# Editing a nanobody against HpxZ

The target was the oxalurate catabolism protein HpxZ from Actinoplanes.

Target sequence: MEIDRPDVIAEVGAAFEAYERALVANDVEAILGFFAPRALRYGIADQQAGIEEQAEWRLAQGGLPPGRRLKDTDIQAYGVSTAIVTTLFGYPGSDVLGRQSQTWVRLPEGWRIVHAHVSEPSA

Starting nanobody, numbered sequentially along the chain: DVQLVESGGGVVQPGGSLRLSCVASGYTVSTNTNGWYRQAPGKEREKVAHIFTDGSTNYADSAKGRFTISRDESKNTVYLQMNSLRPEDTAAYYCRAFLLKELKSYWGQGTLVTVSS

Predicted structure:
Amino acid sequence: MEIDRPDVIAEVGAAFEAYERALVANDVEAILGFFAPRALRYGIADQQAGIEEQAEWRLAQGGLPPGRRLKDTDIQAYGVSTAIVTTLFGYPGSDVLGRQSQTWVRLPEGWRIVHAHVSEPSA
Amino acid sequence: DVQLVESGGGVVQPGGSLRLSCVASGYTVSTNTNGWYRQAPGKEREKVAHIFTDGSTNYADSAKGRFTISRDESKNTVYLQMNSLRPEDTAAYYCRAFLLKELKSYWGQGTLVTVSS
């Protein structure tokens, strides 16, 4: 099994970067396009099973607070079709760093998130 | 214009089977997410099953092993095969379509399923 192949890391990194731009812009259609249709997302205080539940949740939100910054973003690739992307994230005015973990899979239509988990340490 | 028309509901004894149909127009069932929901009297509407664009499915715990969602693109129809029906399955059943490009859900008018002795 190839681990952390440079070309796989580069592909997933580009996809993750595009996903993060859509997320910051609150471009809901673009965000959902990075998820596999049935992907499960556990948010900090919410969860969505499939992209239609995620759409409802995101349309009810005002998007992320301004000033989102990522820290310690890491990509692990196992073979040519599976990757884990993890990062810490933060906002101005708080020392609390959230945690984001995503499982990415190469599907026929491209790299897609099949599972996402977001958490924060207790306040 | 998007329309969803459910049929196949009725009265059945416990242990019986029903097949619900949802005929769609205004969109293609294979290129959008479709699902079945139900609402029993006095309860909130709950998800029963989804079929996604890639053909994968998801079921509520109460439906697993008994219900099967499927689609027939040639008839632009989504089905819910319900086997081993129980009195707690009594509800109005609704077809839902989620259209990603519109960021919008469409609902049918519902079909009633009654499971009683």

All structures and outcomes below were computed, and none has been tested in the laboratory.

## Step 1: F52S

F52S was predicted to be strongly deleterious. In the parent, which at this point was the starting design, Phe52 of the binder's CDR2 lay against the target's loop residues Pro37, Arg38 and Gly50. An aromatic ring suits such a surface, since it can cover a proline ring, the aliphatic part of an arginine and the exposed backbone of a glycine. With serine, the binder could no longer be placed reliably on the target, probably because so small a side chain left this patch uncovered.

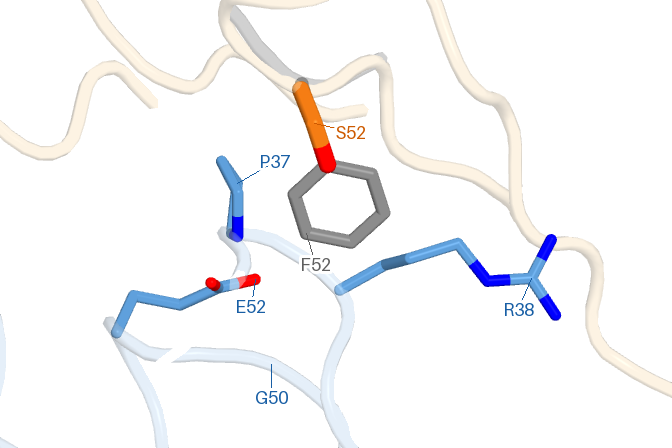
F52S, with the variant laid onto the parent's pose, shows the old side chain in gray, the new one in orange and target residues Pro37, Arg38, Gly50 and Glu52 in blue. The close-ups each come from a single predicted structure, whose polar contacts are dashed; the discussion ignores those that don't recur across predictions.

## Step 2: D54S+S105D

The predicted effect of D54S+S105D was strongly negative. Both binder residues had been at the rim of the interface: Asp54 in CDR2 grazed the target's Pro37, and Ser105 in CDR3 grazed its Glu56. The variant had no dependable binding geometry. An aspartate at 105 may have been repelled by Glu56, but the two edits came together and the blame could not be assigned to either.

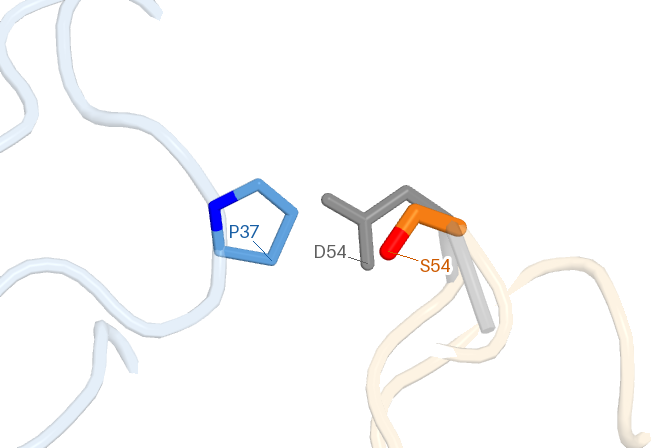
D54S is shown near target Pro37, with the variant laid onto the parent's pose.

## Step 3: F98I

For F98I, the predicted effect was large and negative. The binder's Phe98, in CDR3, had rested on Ile51, Glu52 and Ala55 of a target helix. Isoleucine is also hydrophobic, yet it left the arrangement of the complex uncertain. Being shorter and branched close to the backbone, it probably could not span the helix surface as the flat ring had.

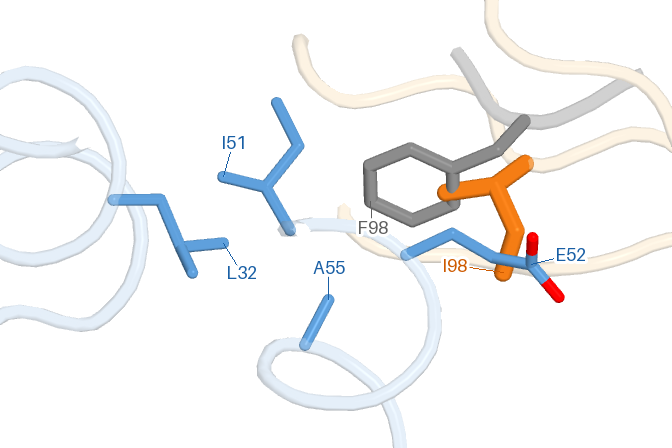
F98I is shown with target residues Leu32, Ile51, Glu52 and Ala55.

## Step 4: F52D

F52D was predicted to be highly deleterious. The binder again lost the ring that covered the target's Pro37, Arg38 and Gly50, and no convincing complex emerged. Aspartate could in principle pair with Arg38, but it offers little nonpolar surface and would also sit near the target's acidic Glu52. As with serine, the missing ring was the simplest explanation.

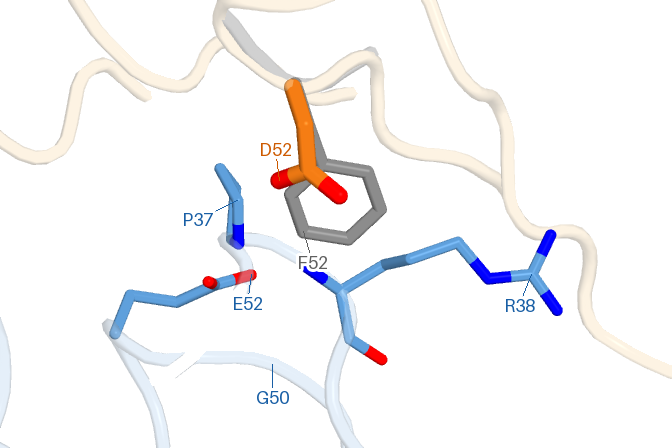
F52D, laid onto the parent's pose, is shown beside target Pro37, Arg38, Gly50 and Glu52.

## Step 5: F98V

F98V had a strongly negative predicted effect. Valine is smaller still than isoleucine, and the contacts of the binder's Phe98 with the target's Ile51, Glu52 and Ala55 gave way to an unresolved binding mode. The two aliphatic replacements together suggested that this site needed the reach and shape of a ring as well as hydrophobicity.

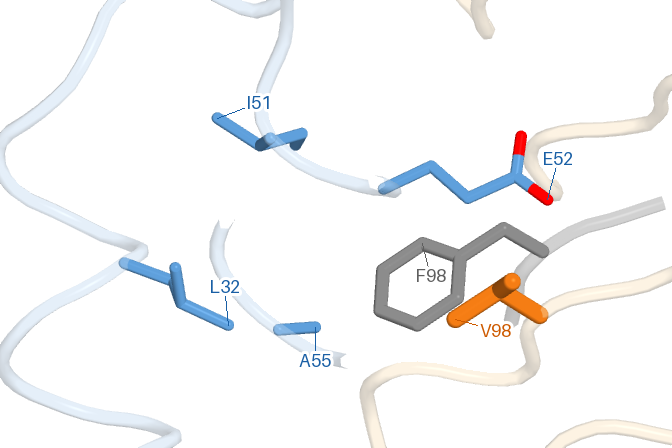
F98V appears alongside Leu32, Ile51, Glu52 and Ala55 of the target.

## Step 6: D54Y+T57Q

The pair D54Y+T57Q was predicted to be deleterious. In the parent's CDR2, Asp54 only brushed the target's Pro37, while Thr57 made a backbone hydrogen bond with the target's Arg38. The variant could not be positioned with confidence. Glutamine keeps the same backbone groups, so the old contacts offered no clear explanation. Either larger side chain might have disturbed the loop.

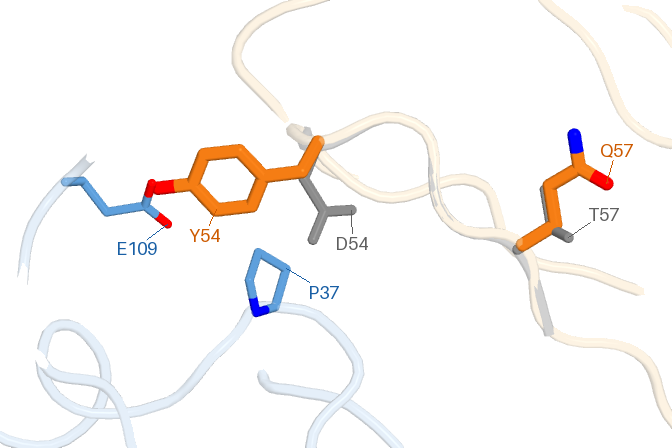
D54Y+T57Q, laid onto the parent's pose, is shown with target Pro37 and Glu109.

## Step 7: F52G

With F52G, the predicted effect was strongly negative. Glycine removed the whole side chain that the binder had laid across the target's Pro37, Arg38 and Gly50, and the model found no trustworthy placement. Glycine also makes a backbone more flexible, but the similar results with serine and aspartate pointed to the lost aromatic surface as the common cause.

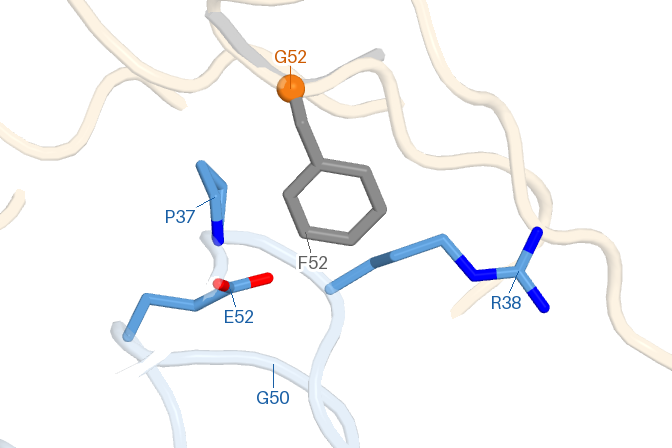
F52G is laid onto the parent's pose, with target Pro37, Arg38, Gly50 and Glu52 drawn.

## Step 8: L103T

L103T was predicted to be deleterious, though less so than the edits at 52 and 98. Leu103 in the binder's CDR3 had nestled against the target's helical residues Val28, Glu29 and Leu59. With threonine, the binding geometry became uncertain. A shorter, partly polar side chain was presumably a poor partner for the valine and leucine in this patch.

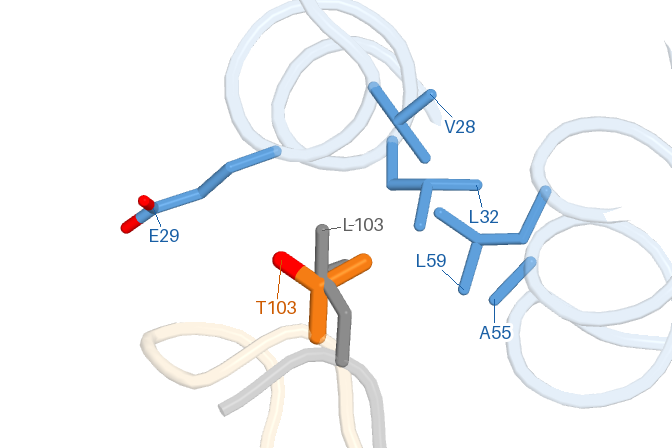
L103T is shown among target residues Val28, Glu29, Leu32, Ala55 and Leu59.

## Step 9: T53S

T53S was predicted to be strongly beneficial, and the variant became the new parent. The edit removed one methyl group from CDR2, and serine skimmed the target's Pro37 just as threonine had. The changes appeared elsewhere. The binder's Asp54 settled against Pro37. Its framework residue Lys47, which had formed a salt bridge with the target's Glu53 from the start, gained another with Glu52 and a hydrogen bond to the backbone of Ala49.

The contacts of residue 53 itself did not explain the gain. One possibility was that losing the branched side chain let the loop relax and the binder seat more closely.

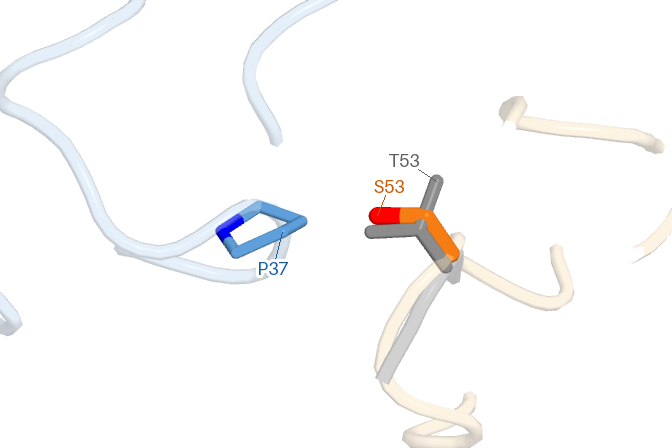
T53S is shown next to the target's Pro37.

## Step 10: F52Y+L100I

The predicted effect of F52Y+L100I was large and positive, and both edits were carried forward with T53S. The binder's Tyr52 kept the ring's contacts with the target's Pro37, Arg38 and Gly50, extended them to Ile51 and Glu52, and formed a hydrogen bond with Glu52. In CDR3, Leu100 had touched the target's Glu29 and Leu32, whereas Ile100 touched only Leu32. The binder's Asn58 also lost a packing contact with Arg38.

Tyrosine seemed the likelier source of the gain, because it preserved the aromatic surface and added a donor for a nearby carboxylate. Neither edit was tried alone, however, so the credit belonged to the pair.

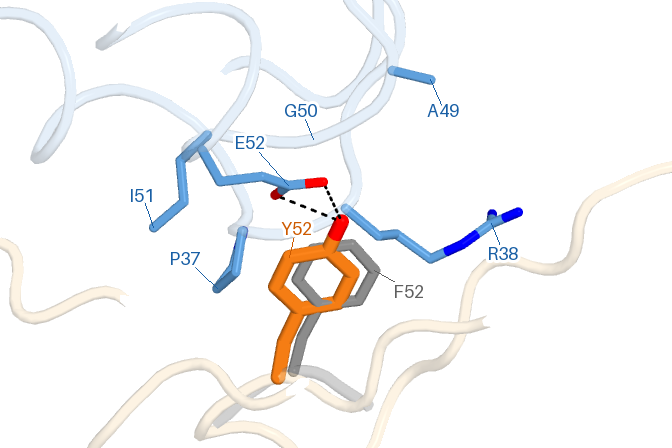
F52Y is shown with target Pro37, Arg38, Ala49, Gly50, Ile51 and Glu52.

## Step 11: T57I

T57I was predicted to be neutral, and the parent was retained. The binder's Ile57 made the same backbone hydrogen bond with the target's Arg38 as Thr57 had. Since the interaction ran through the main chain, swapping one branched side chain for another of different polarity apparently mattered little.

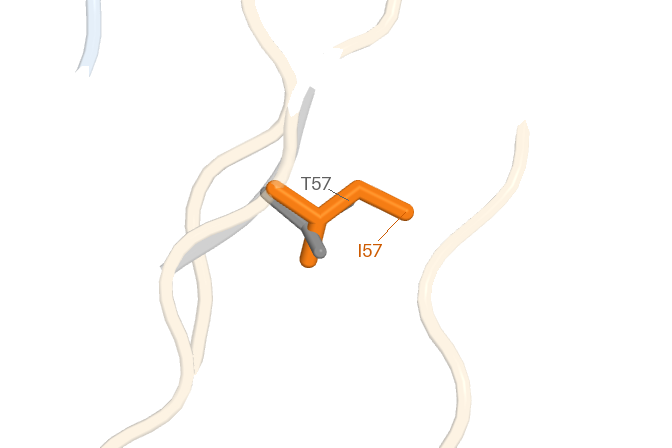
T57I is shown with no target residue close enough to be drawn.

## Step 12: F98Y+L103R

F98Y+L103R was predicted to be severely deleterious. Two hydrophobic contacts of CDR3 changed at once, that of Phe98 with the target's Ile51, Glu52 and Ala55 and that of Leu103 with its Val28, Glu29 and Leu59. No reliable complex was obtained. The tyrosine hydroxyl may have lacked room, or arginine may have brought its charge too near Val28 and Leu59, despite the neighboring Glu29. The second reading agreed with L103T, but the pair could not distinguish them.

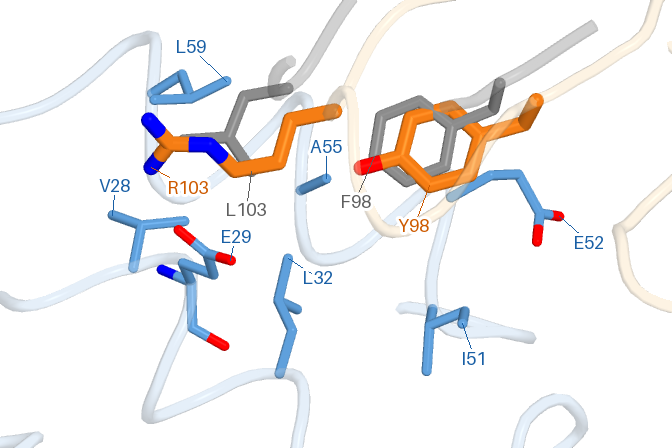
F98Y+L103R is shown with target Val28, Glu29, Leu32, Ile51, Glu52, Ala55 and Leu59.

## Step 13: S56W

S56W had a large negative predicted effect. Ser56 in the binder's CDR2 had sat against the target's Arg38, and with tryptophan the binder's position was no longer well defined. Tryptophan often stacks favorably with arginine, but only where there is space. Here it probably crowded a residue that the binder's Tyr52, Thr57 and Asn58 already engaged.

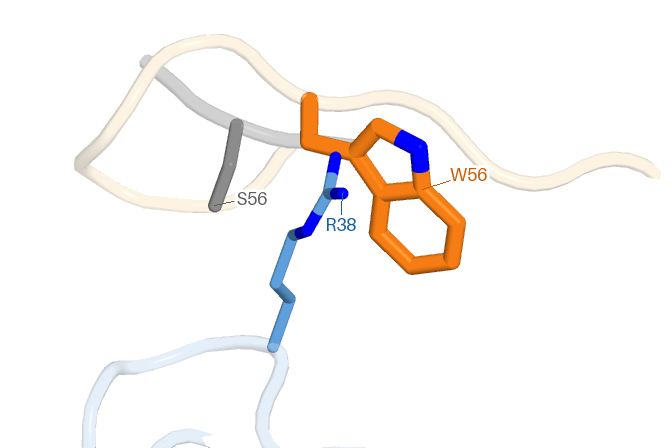
S56W is shown beside the target's Arg38.

## Step 14: Y52T

Y52T was predicted to be strongly deleterious. The binder's Tyr52 had covered the target's Pro37, Arg38, Gly50, Ile51 and Glu52 and had hydrogen bonded to the last of these. Threonine gave no credible binding mode. It has a hydroxyl too, but on a side chain probably too short to reach Glu52 or cover the loops. Like every nonaromatic residue tried here, it proved no substitute for a ring.

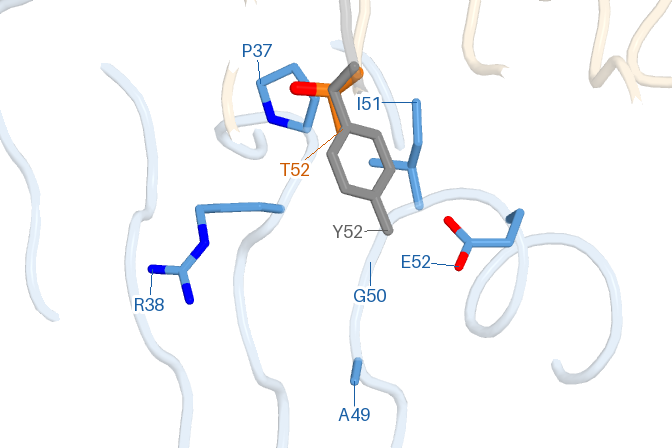
Y52T, laid onto the parent's pose, is shown with target Pro37, Arg38, Ala49, Gly50, Ile51 and Glu52.

## Step 15: N58D

For N58D, the predicted effect was strongly negative. Asn58 in the binder's CDR2 had hydrogen bonded to both the backbone and the side chain of the target's Arg38, whereas Asp58 hardly reached that residue. The binder's Lys47 also lost its hydrogen bond to the target's Ala49, its salt bridge with Glu52 and its packing against Glu53.

An acid beside an arginine looks attractive on charge alone. However, the asparagine amide can both donate and accept hydrogen bonds, while a carboxylate can only accept them. Losing the donor plausibly broke the link to the target's backbone and shifted the neighboring contacts.

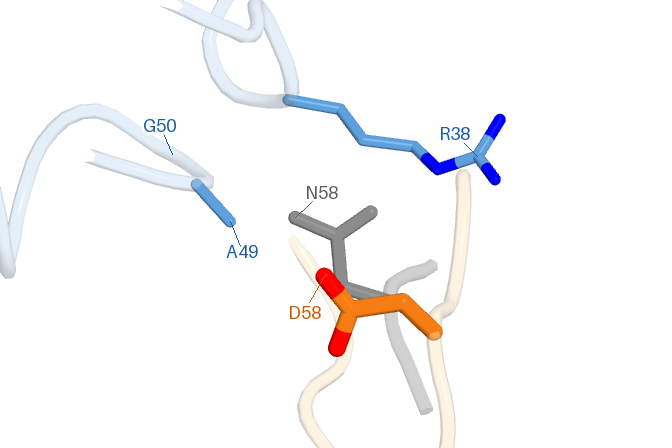
N58D is shown with target Arg38, Ala49 and Gly50.

## Step 16: D54E+I100V

D54E+I100V was predicted to be deleterious. The binder's Glu54 leaned on the target's Pro37 as Asp54 had. Val100 lost the contact that Ile100 had made with the target's Leu32 and only glanced off Glu29 and Ile51. Elsewhere, the binder's Tyr52 lost touch with Ile51, and its Asn58 lost the hydrogen bond to the Arg38 side chain. Valine may have been too short for Leu32, since both leucine and isoleucine had reached it, although a contribution from D54E could not be excluded.

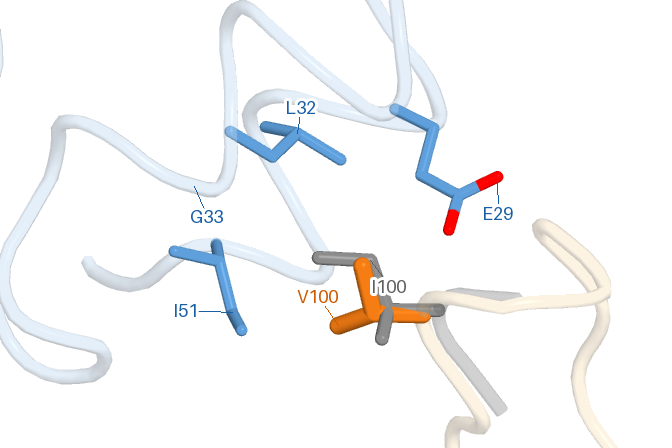
I100V is shown with target Glu29, Leu32, Gly33 and Ile51.

## Step 17: H50S

The predicted effect of H50S was positive, and the edit was kept. His50 in the binder's CDR2 had hydrogen bonded to the target's Glu52 in the starting design, but in the current parent it merely pressed against it. Ser50 restored a hydrogen bond, and Thr33 in the binder's CDR1 gained a contact with the same glutamate. The smaller donor probably gave Glu52 room to fit among the binder side chains surrounding it.

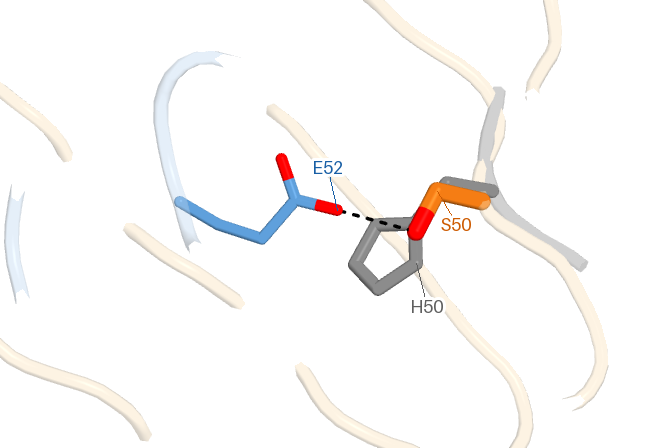
H50S is shown next to the target's Glu52.

## The final design

The best design carried H50S+F52Y+T53S+L100I. Relative to the start, the combined edits were predicted to be strongly beneficial, and the interface was modelled with confidence.

Final sequence: DVQLVESGGGVVQPGGSLRLSCVASGYTVSTNTNGWYRQAPGKEREKVASIYSDGSTNYADSAKGRFTISRDESKNTVYLQMNSLRPEDTAAYYCRAFLIKELKSYWGQGTLVTVSS

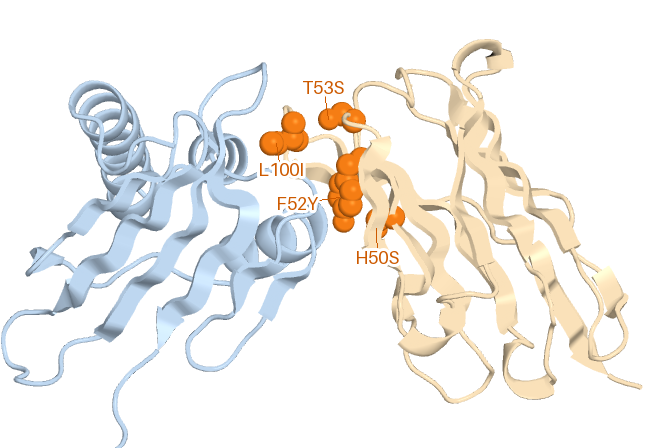
The whole final complex is shown with the target in pale blue, the binder in pale orange and the side chains that differ from the start as orange spheres.

## What the predictions favored against HpxZ

The predictions favored a binder that surrounded the target's Glu52 with donors and positive charge. The binder's Ser50 and Tyr52 hydrogen bonded to it, Lys47 formed salt bridges with it and Glu53, and Arg96 lay against it while pairing with Glu56. Lys47 and Arg96 were never edited, so their importance was inferred from contacts alone.

Against the target loops bearing Pro37, Arg38 and Gly50, the preference was for an aromatic ring at binder position 52, serine over threonine at 53, a small residue at 56 and an amide at 58. Position 57 contributed its backbone and accepted either threonine or isoleucine. Against the target's helices, the favored CDR3 was hydrophobic, with phenylalanine at 98, leucine at 103 and, less certainly, a side chain at 100 long enough to reach Leu32.

The binder changes to avoid, on these predictions, were small residues at 52, branched aliphatic ones at 98, a shorter polar one at 103, great bulk at 56 and aspartate at 58. Replacements at 54 and 105 appeared only in unfavorable pairs, which left their individual effects unknown.